Client: The target is the ribonuclease P protein component from Anaerolineae: MNRKFHLTQSRDFARVKSNHQTIHHSLVVMVYARNELDYSRAAIVASKKIGNAVIRNRARRRIRGCLSGLWVNIKPGWDFIFYARQRVVDAQFSEIQNAILHLLEEAGAL

The starting minibinder is: MSIREVIEKALKLERDKGIDAEVYVLDALIGRLSLSELIGILYYLSEVGDVSGKSDEEIDEIVEKALEIIQ

Computed backbone of the complex, before any changes:
């Protein structure tokens, strides 16, 4: 089964206002909304408080890795924004993945 | 508050009080912007970096550029 993981550019997201919601976690904030596609999409933003561009790129890559591991379990039809907070720098991979899993469960996206 | 006023307040609070302006903007504008606009603004604010020490004029310039992302 080939469910495509998309890191998407801002221009690819819906440009009309939609009913989107947010769930906060100390490591990551998740914005989510239904889309009209038969697959889900995600964007990852790193907080400026994380550090310079190199450090922020690393944080984004770590969150991408967590999402890649969870993607098969994520329901289709969702757009997500994952905002990495400063504390993510000091977190273990498993802590980030558990945070994202919790957020997805709370949103009903699993 | 207008979208301009939200972004301006967020940046001034970050400069003056150390709050996370990106989270403030996210929470205040979540139901008022499209996801495309929100991610664009968040990306821009991330690239601007630390606003401590910036003048009110410098903050205003950042706000104007952020608003260009909306249209």
């Amino acid at each position: 089964m080939n469910r495509k993981f998309h890191l998407t550019q801002s221009r690819d997201f819906a440009r009309v206002k939609s009913n989107h919601q947010t769930i906060h976690h100390s490591l990551v904030v998740m914005v989510y909304a239904r889309n009209e596609l038969d697959y889900s999409r995600a964007a990852i933003v790193a907080s400026k408080k994380i550090g310079n561009a190199v450090i922020r790129n690393r944080a984004r890559r770590r969150i991408r890795g967590c999402l890649s591991g969870l993607w098969v379990n994520i329901k289709p039809g969702w757009d997500f924004i994952f905002y990495a907070r400063q504390r993510v720098v000091d977190a273990q991979f498993s802590e980030i993945q558990n945070a994202i899993l919790h957020l997805l469960e709370e949103a009903g996206a699993l | 508050m207008s979208i301009r006023e939200v972004i301006e307040k967020a940046l001034k609070l970050e400069r003056d009080k150390g709050i996370d302006a990106e989270v403030y903007v996210l929470d205040a504008l979540i139901g008022r912007l499209s996801l495309s606009e929100l991610i664009g603004i968040l990306y821009y604010l991330s690239e601007v970096g630390d606003v401590s020490g910036k003048s009110d004029e410098e903050i205003d310039e950042i706000v104007e550029k952020a608003l260009e992302i909306i249209q």

All structures and binding effects here are computed predictions, not measurements.

How would Val23Leu in the binder change the interaction with the target?

Consultant: It is predicted to strengthen it. Both side chains rest against target Tyr83 from helix 2, but the longer leucine may fit more snugly, and binder Glu22 gains a hydrogen bond to target Ser47. This variant becomes the reference, the best design so far and the base for new mutations.

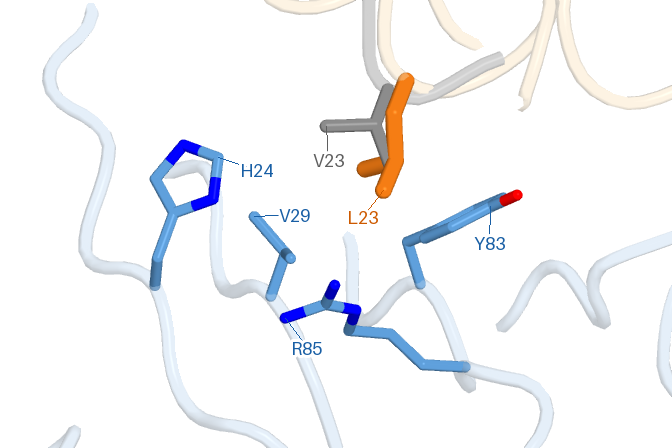
Val23Leu, with the old side chain gray, the new one orange, and target His24, Val29, Tyr83 and Arg85 blue. Here and below, any dashes link polar atoms that lie close in one sampled model; the description keeps to bonds found in a majority of the models.

Client: Is Leu33Asp+Leu35Phe a poorer binder than the reference?

Consultant: Yes, far poorer in the prediction. Loop residue 33 loses its backbone hydrogen bond to target His20. On helix 3, Phe35 trades target Phe13 for Val31, Tyr32 and Ala33. The binder shifts, and its Glu22 loses hydrogen bonds. Either mutation could be responsible.

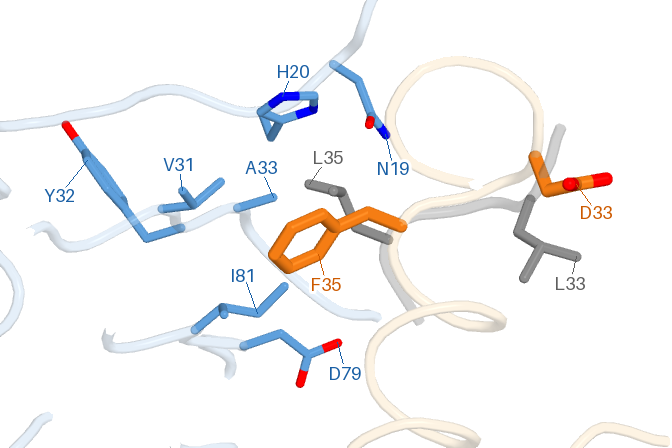
Leu33Asp+Leu35Phe near target His20, Val31 and Ile81, with the reference overlaid on the variant's pose.

Client: Is it correct that Leu26Tyr outperforms the reference?

Consultant: No, it is predicted to underperform badly. Leu26, on helix 2, nestles against target Val29, Val31 and Tyr83. With tyrosine, no reliable bound arrangement emerges, perhaps because its ring is too bulky for this hydrophobic patch.

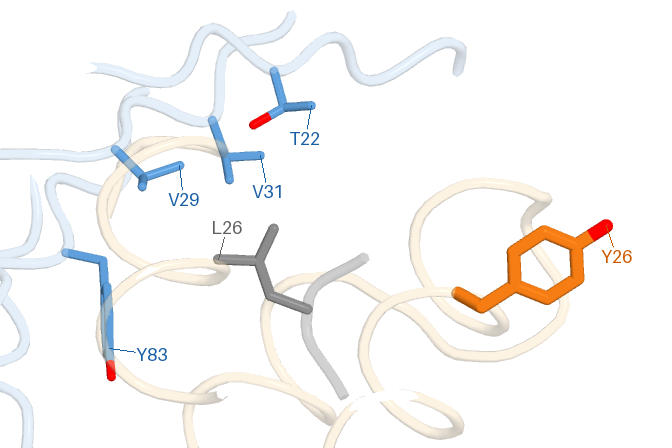
Leu26Tyr overlaid on the reference pose, near target Val29, Val31 and Tyr83.

Client: Does Leu23Phe+Leu35Tyr hold on more tightly?

Consultant: Seemingly not; its modelled grip loosens. Phe23 still meets target Tyr83, while Tyr35 leaves target Phe13 and His20 and hydrogen-bonds to the backbone of Ala42, Ala43 and Phe80. The binder shifts and its Glu22 loses target Tyr83, which may outweigh the new bonds.

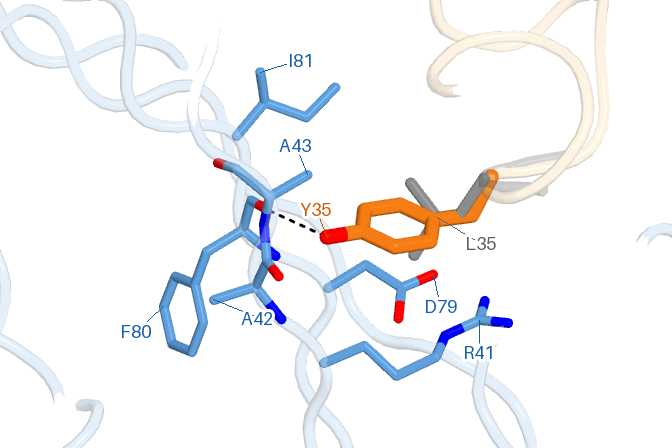
Leu35Tyr near target Ala42, Ala43 and Phe80, with the reference overlaid on the variant's pose.

Client: What would Glu14Trp+Asp27Gln do to the interaction?

Consultant: It is expected to weaken it greatly, leaving the binder's placement uncertain. Glu14, on helix 1, forms salt bridges with target Lys48 and Lys49, and Asp27, on helix 2, hydrogen-bonds to target His24. Losing these acidic partners is a plausible cause.

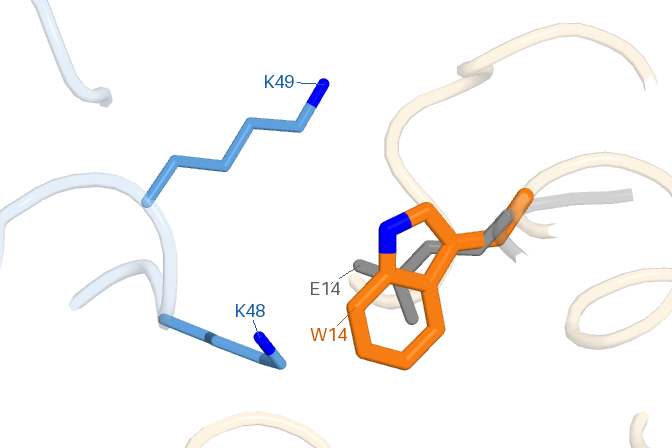
Glu14Trp beside target Lys48 and Lys49.

Client: Does Tyr43Phe make a poorer binder?

Consultant: No, an equivalent one by prediction, so the reference stays. Either ring on helix 3 lies against target Val45, suggesting that the hydroxyl adds little. Binder Glu22 loses its bond to target Ser47 at no evident cost.

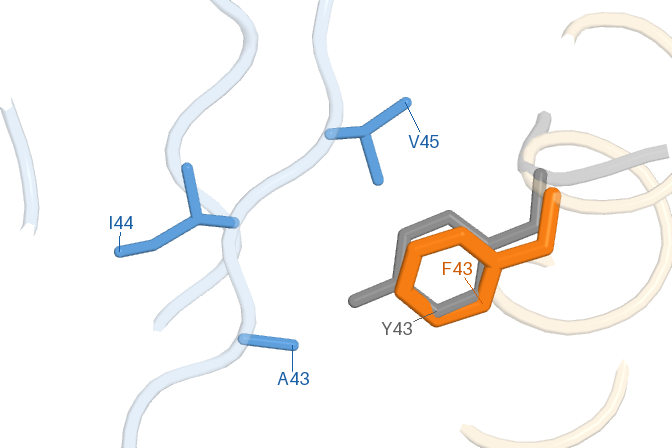
Tyr43Phe beside target Ala43, Ile44 and Val45.

Client: Is it fair to say Leu26Phe+Asp27Ser beats the reference?

Consultant: No, its computed binding is far worse, with no dependable pose. Another ring at position 26 may crowd target Val29 and Val31, though serine may also fail to replace aspartate's bond to target His24.

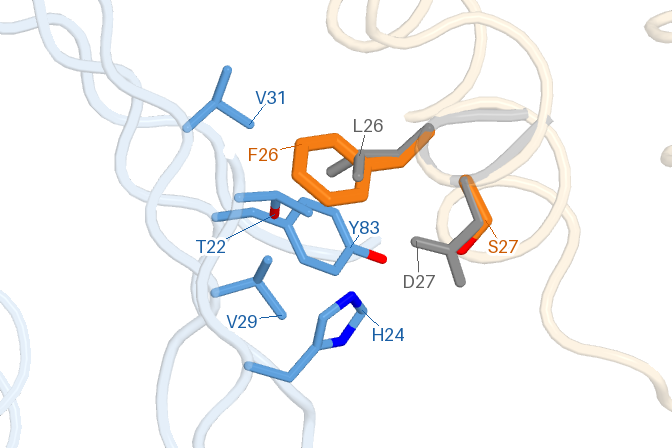
Leu26Phe+Asp27Ser overlaid on the reference pose, near target His24, Val29 and Val31.

Client: Does Glu14Gln+Leu23Ala grip more tightly?

Consultant: Seemingly not; its predicted grip loosens sharply, and it cannot be placed reliably. Neutral glutamine cannot form salt bridges with target Lys48 and Lys49, and alanine offers target Tyr83 less surface. Either loss could matter.

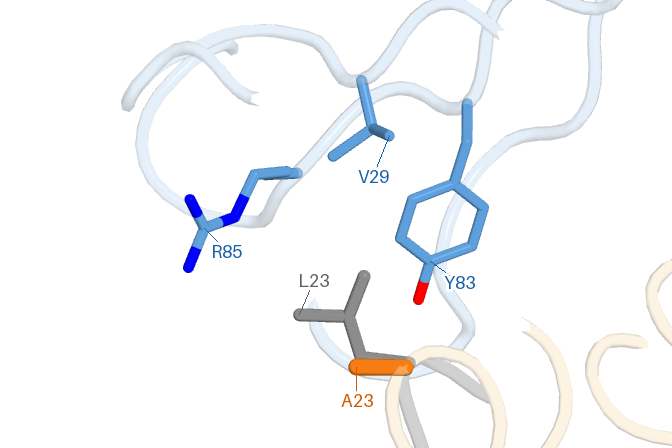
Leu23Ala overlaid on the reference pose, near target Val29, Tyr83 and Arg85.

Client: How would Gly31Ile+Ser34Ala affect binding?

Consultant: It would weaken it greatly, according to the prediction, which settles on no clear complex. In the reference's loop, Gly31 grazes target Lys17 and His20, and Ser34 leans on target Arg15. Branched isoleucine might strain the loop, but this step does not isolate it.

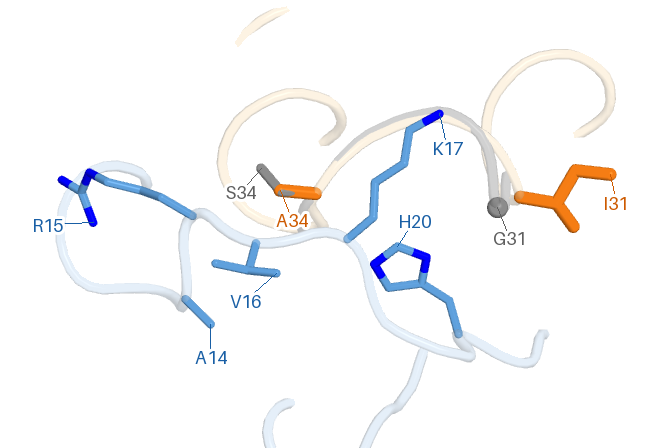
Gly31Ile+Ser34Ala overlaid on the reference pose, near target Arg15, Lys17 and His20.

Client: Is Leu23Arg+Leu33Ala a poorer binder?

Consultant: Yes, much poorer as modelled, with no trustworthy pose. Arginine replaces the leucine against target Tyr83, bringing positive charge toward an already basic surface. Alanine could in principle keep residue 33's backbone bond to target His20, so its role is unclear.

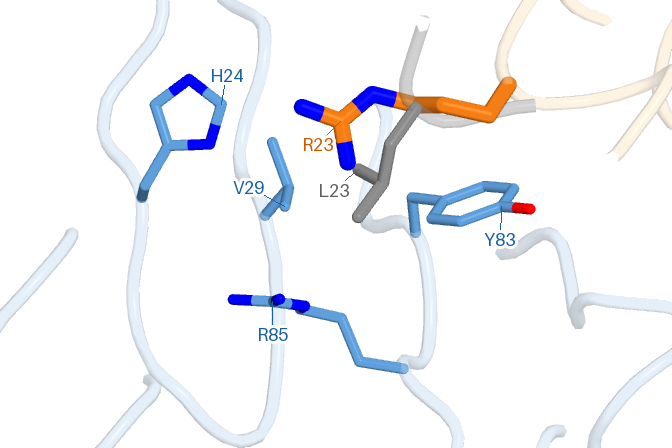
Leu23Arg near target His24, Tyr83 and Arg85.

Client: Would you say Leu26Gly outperforms the reference?

Consultant: No, its predicted binding falls far short, and its placement is uncertain. Glycine has no side chain to cover target Val29, Val31 and Tyr83, and may destabilize helix 2. Alongside the aromatic variants, this suggests a site suited to leucine's size.

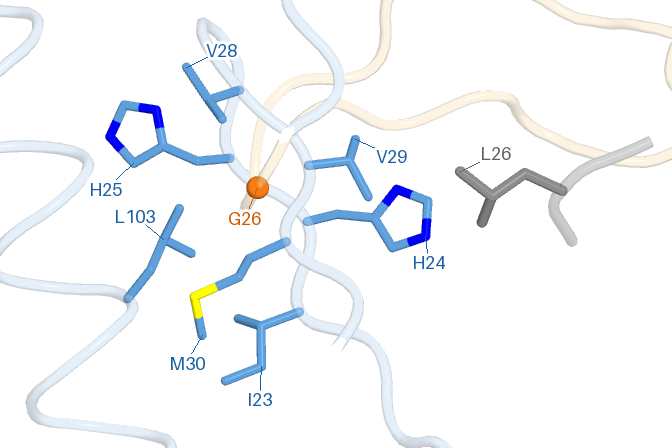
Leu26Gly overlaid on the reference pose, near target His24, Val28 and Val29.

Client: Does Gly31Ser+Leu35Ile hold the target more firmly?

Consultant: Seemingly not; its computed grip stays similar, and the reference is kept. Ile35 retains leucine's target partners, Phe13, His20, Asp79 and Ile81, and adds a backbone bond to His20. Ser31 gives up only glancing contacts.

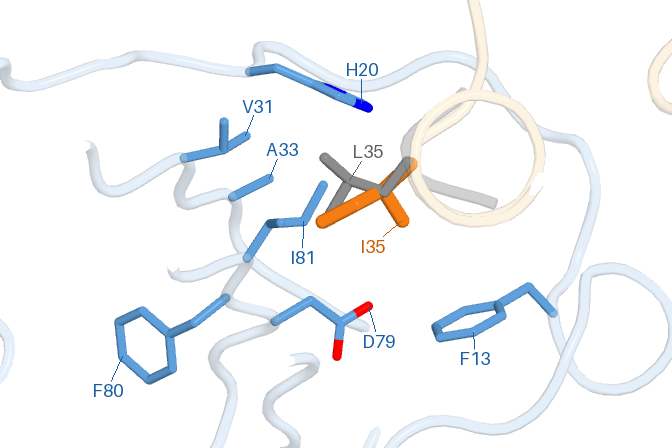
Leu35Ile among target Phe13, His20, Asp79 and Ile81.

Client: How would Gly18Asp+Leu35Ile change the interaction?

Consultant: It is predicted to weaken it. Loop residue 18 goes from brushing target Lys49 to forming a salt bridge and a backbone hydrogen bond with it, but Ile35 loses target Phe13 and His20. Since isoleucine is tolerated in the previous step, the loop may need glycine's flexibility.

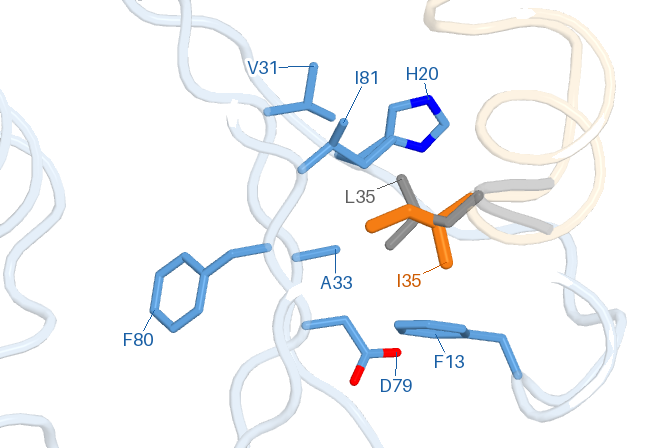
Leu35Ile with target Phe13, His20, Val31 and Ile81.

Client: Is Glu14Asp+Ser46Tyr poorer than the reference?

Consultant: Yes, far poorer by prediction, with no convincing bound position. Aspartate keeps the charge but may be too short to reach target Lys48 and Lys49. On helix 3, Ser46 only skims target Ala46, Lys48 and Arg56, where tyrosine might not fit.

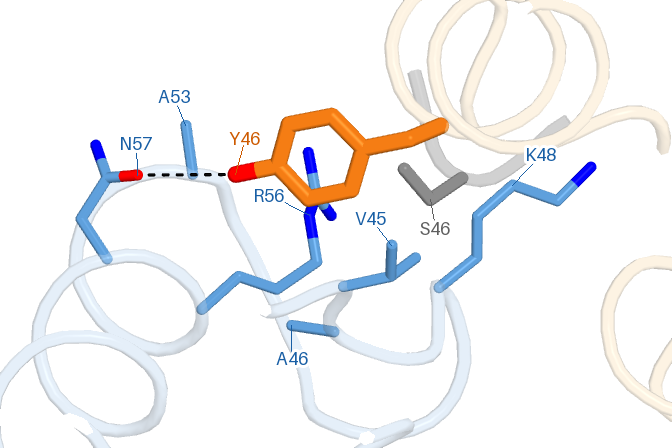
Ser46Tyr near target Ala46, Lys48 and Arg56.

Client: Is it correct that Ser34Asp outperforms the reference?

Consultant: No, it is expected to bind less well. Serine touches target Arg15, whereas aspartate makes no lasting target contact. An opposite charge nearby does not guarantee a salt bridge.

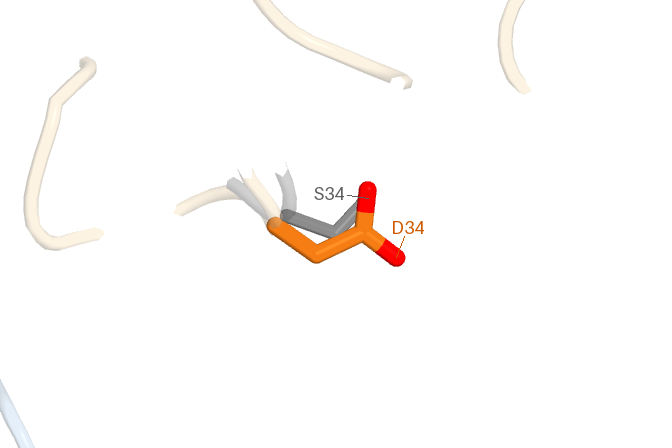
Ser34Asp, with the reference overlaid on the variant's pose and no target residue close enough to draw.

Client: Does Glu22Asn+Ser36Gly hold on more tightly?

Consultant: Seemingly not; its modelled grip loosens. Glu22, on helix 2, hydrogen-bonds to target Ser47, Tyr83 and the Lys48 backbone, while the shorter asparagine merely rests on Tyr83. On helix 3, glycine gives up serine's bond to the backbone of target Ser10 and hardly reaches Phe13. Both losses may contribute.

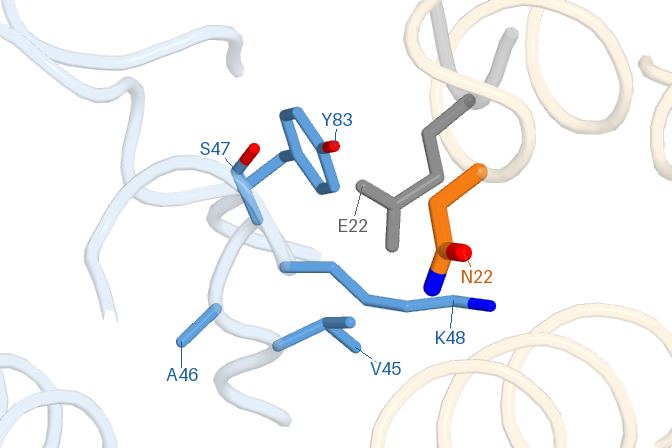
Glu22Asn near target Ser47, Lys48 and Tyr83.

Client: How would Asp20Glu+Glu22Gln change the interaction?

Consultant: It is predicted to strengthen it, making this the new reference. Loop residue 20 leaves target Lys49 but keeps its bond to Tyr83, adding a hydrogen bond to Ser47 and a salt bridge with Arg85. Gln22 loses target Ser47 yet still bonds to Tyr83 and the Lys48 backbone. The longer reach of Glu20 may help, though neither mutation is isolated.

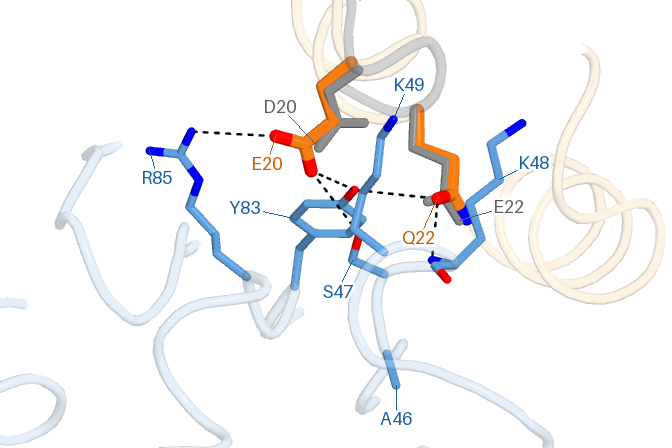
Asp20Glu+Glu22Gln near target Ser47, Lys48, Tyr83 and Arg85.

Client: Is Ala21Gly+Leu35Met a poorer binder than that reference?

Consultant: No, it is a better one by prediction, and both mutations are kept. In the reference, Leu35 meets target His20, Asp79 and Ile81; methionine adds Phe13, Val31 and Phe80, perhaps because its flexible chain follows the pocket's shape. Residue 21, on helix 2, makes no lasting target contact either way, but could act indirectly.

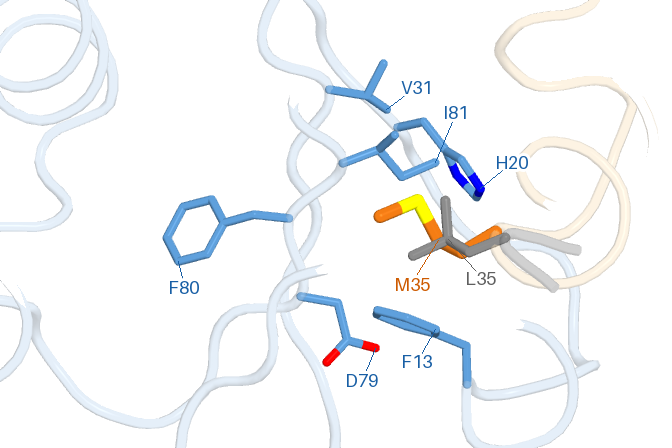
Leu35Met among target Phe13, His20, Val31, Asp79, Phe80 and Ile81.

Client: Which design is best overall?

Consultant: That last one, predicted to bind far better than the start. It carries Asp20Glu+Ala21Gly+Glu22Gln+Val23Leu+Leu35Met: MSIREVIEKALKLERDKGIEGQLYVLDALIGRLSMSELIGILYYLSEVGDVSGKSDEEIDEIVEKALEIIQ

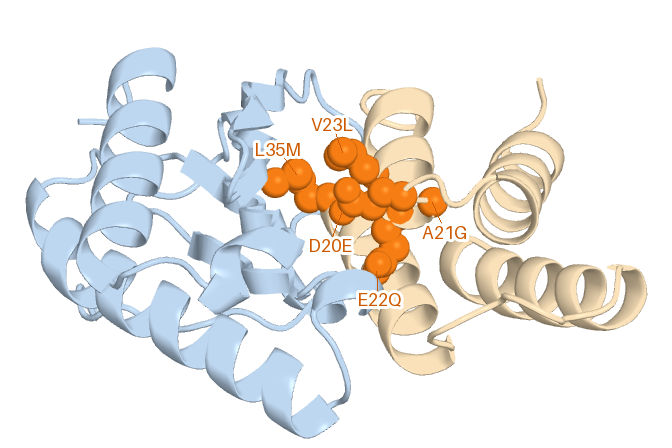
The final complex, with the target pale blue, the binder pale orange, and side chains that differ from the start as orange spheres.

Client: What does this target want from a binder?

Consultant: The predictions favor medium-sized, nonaromatic hydrophobic side chains over the target's strands: binder Leu23 on target Tyr83, Leu26 on target Val29 and Val31, and Met35 between target Phe13 and Ile81. Around these, they favor long acidic side chains at binder positions 14 and 20, facing target Lys48 and Arg85, and a polar one at 22 long enough to reach the target's Lys48 backbone. Position 43 accepts tyrosine or phenylalanine.

They disfavor rings at 26 or 35, glycine at 26, aspartate at 34, replacing Glu14, and added bulk at 18 or 46 or isoleucine at 31. Of these warnings, only Leu26Tyr, Leu26Gly and Ser34Asp rest on single mutations; the others are inferred from pairs.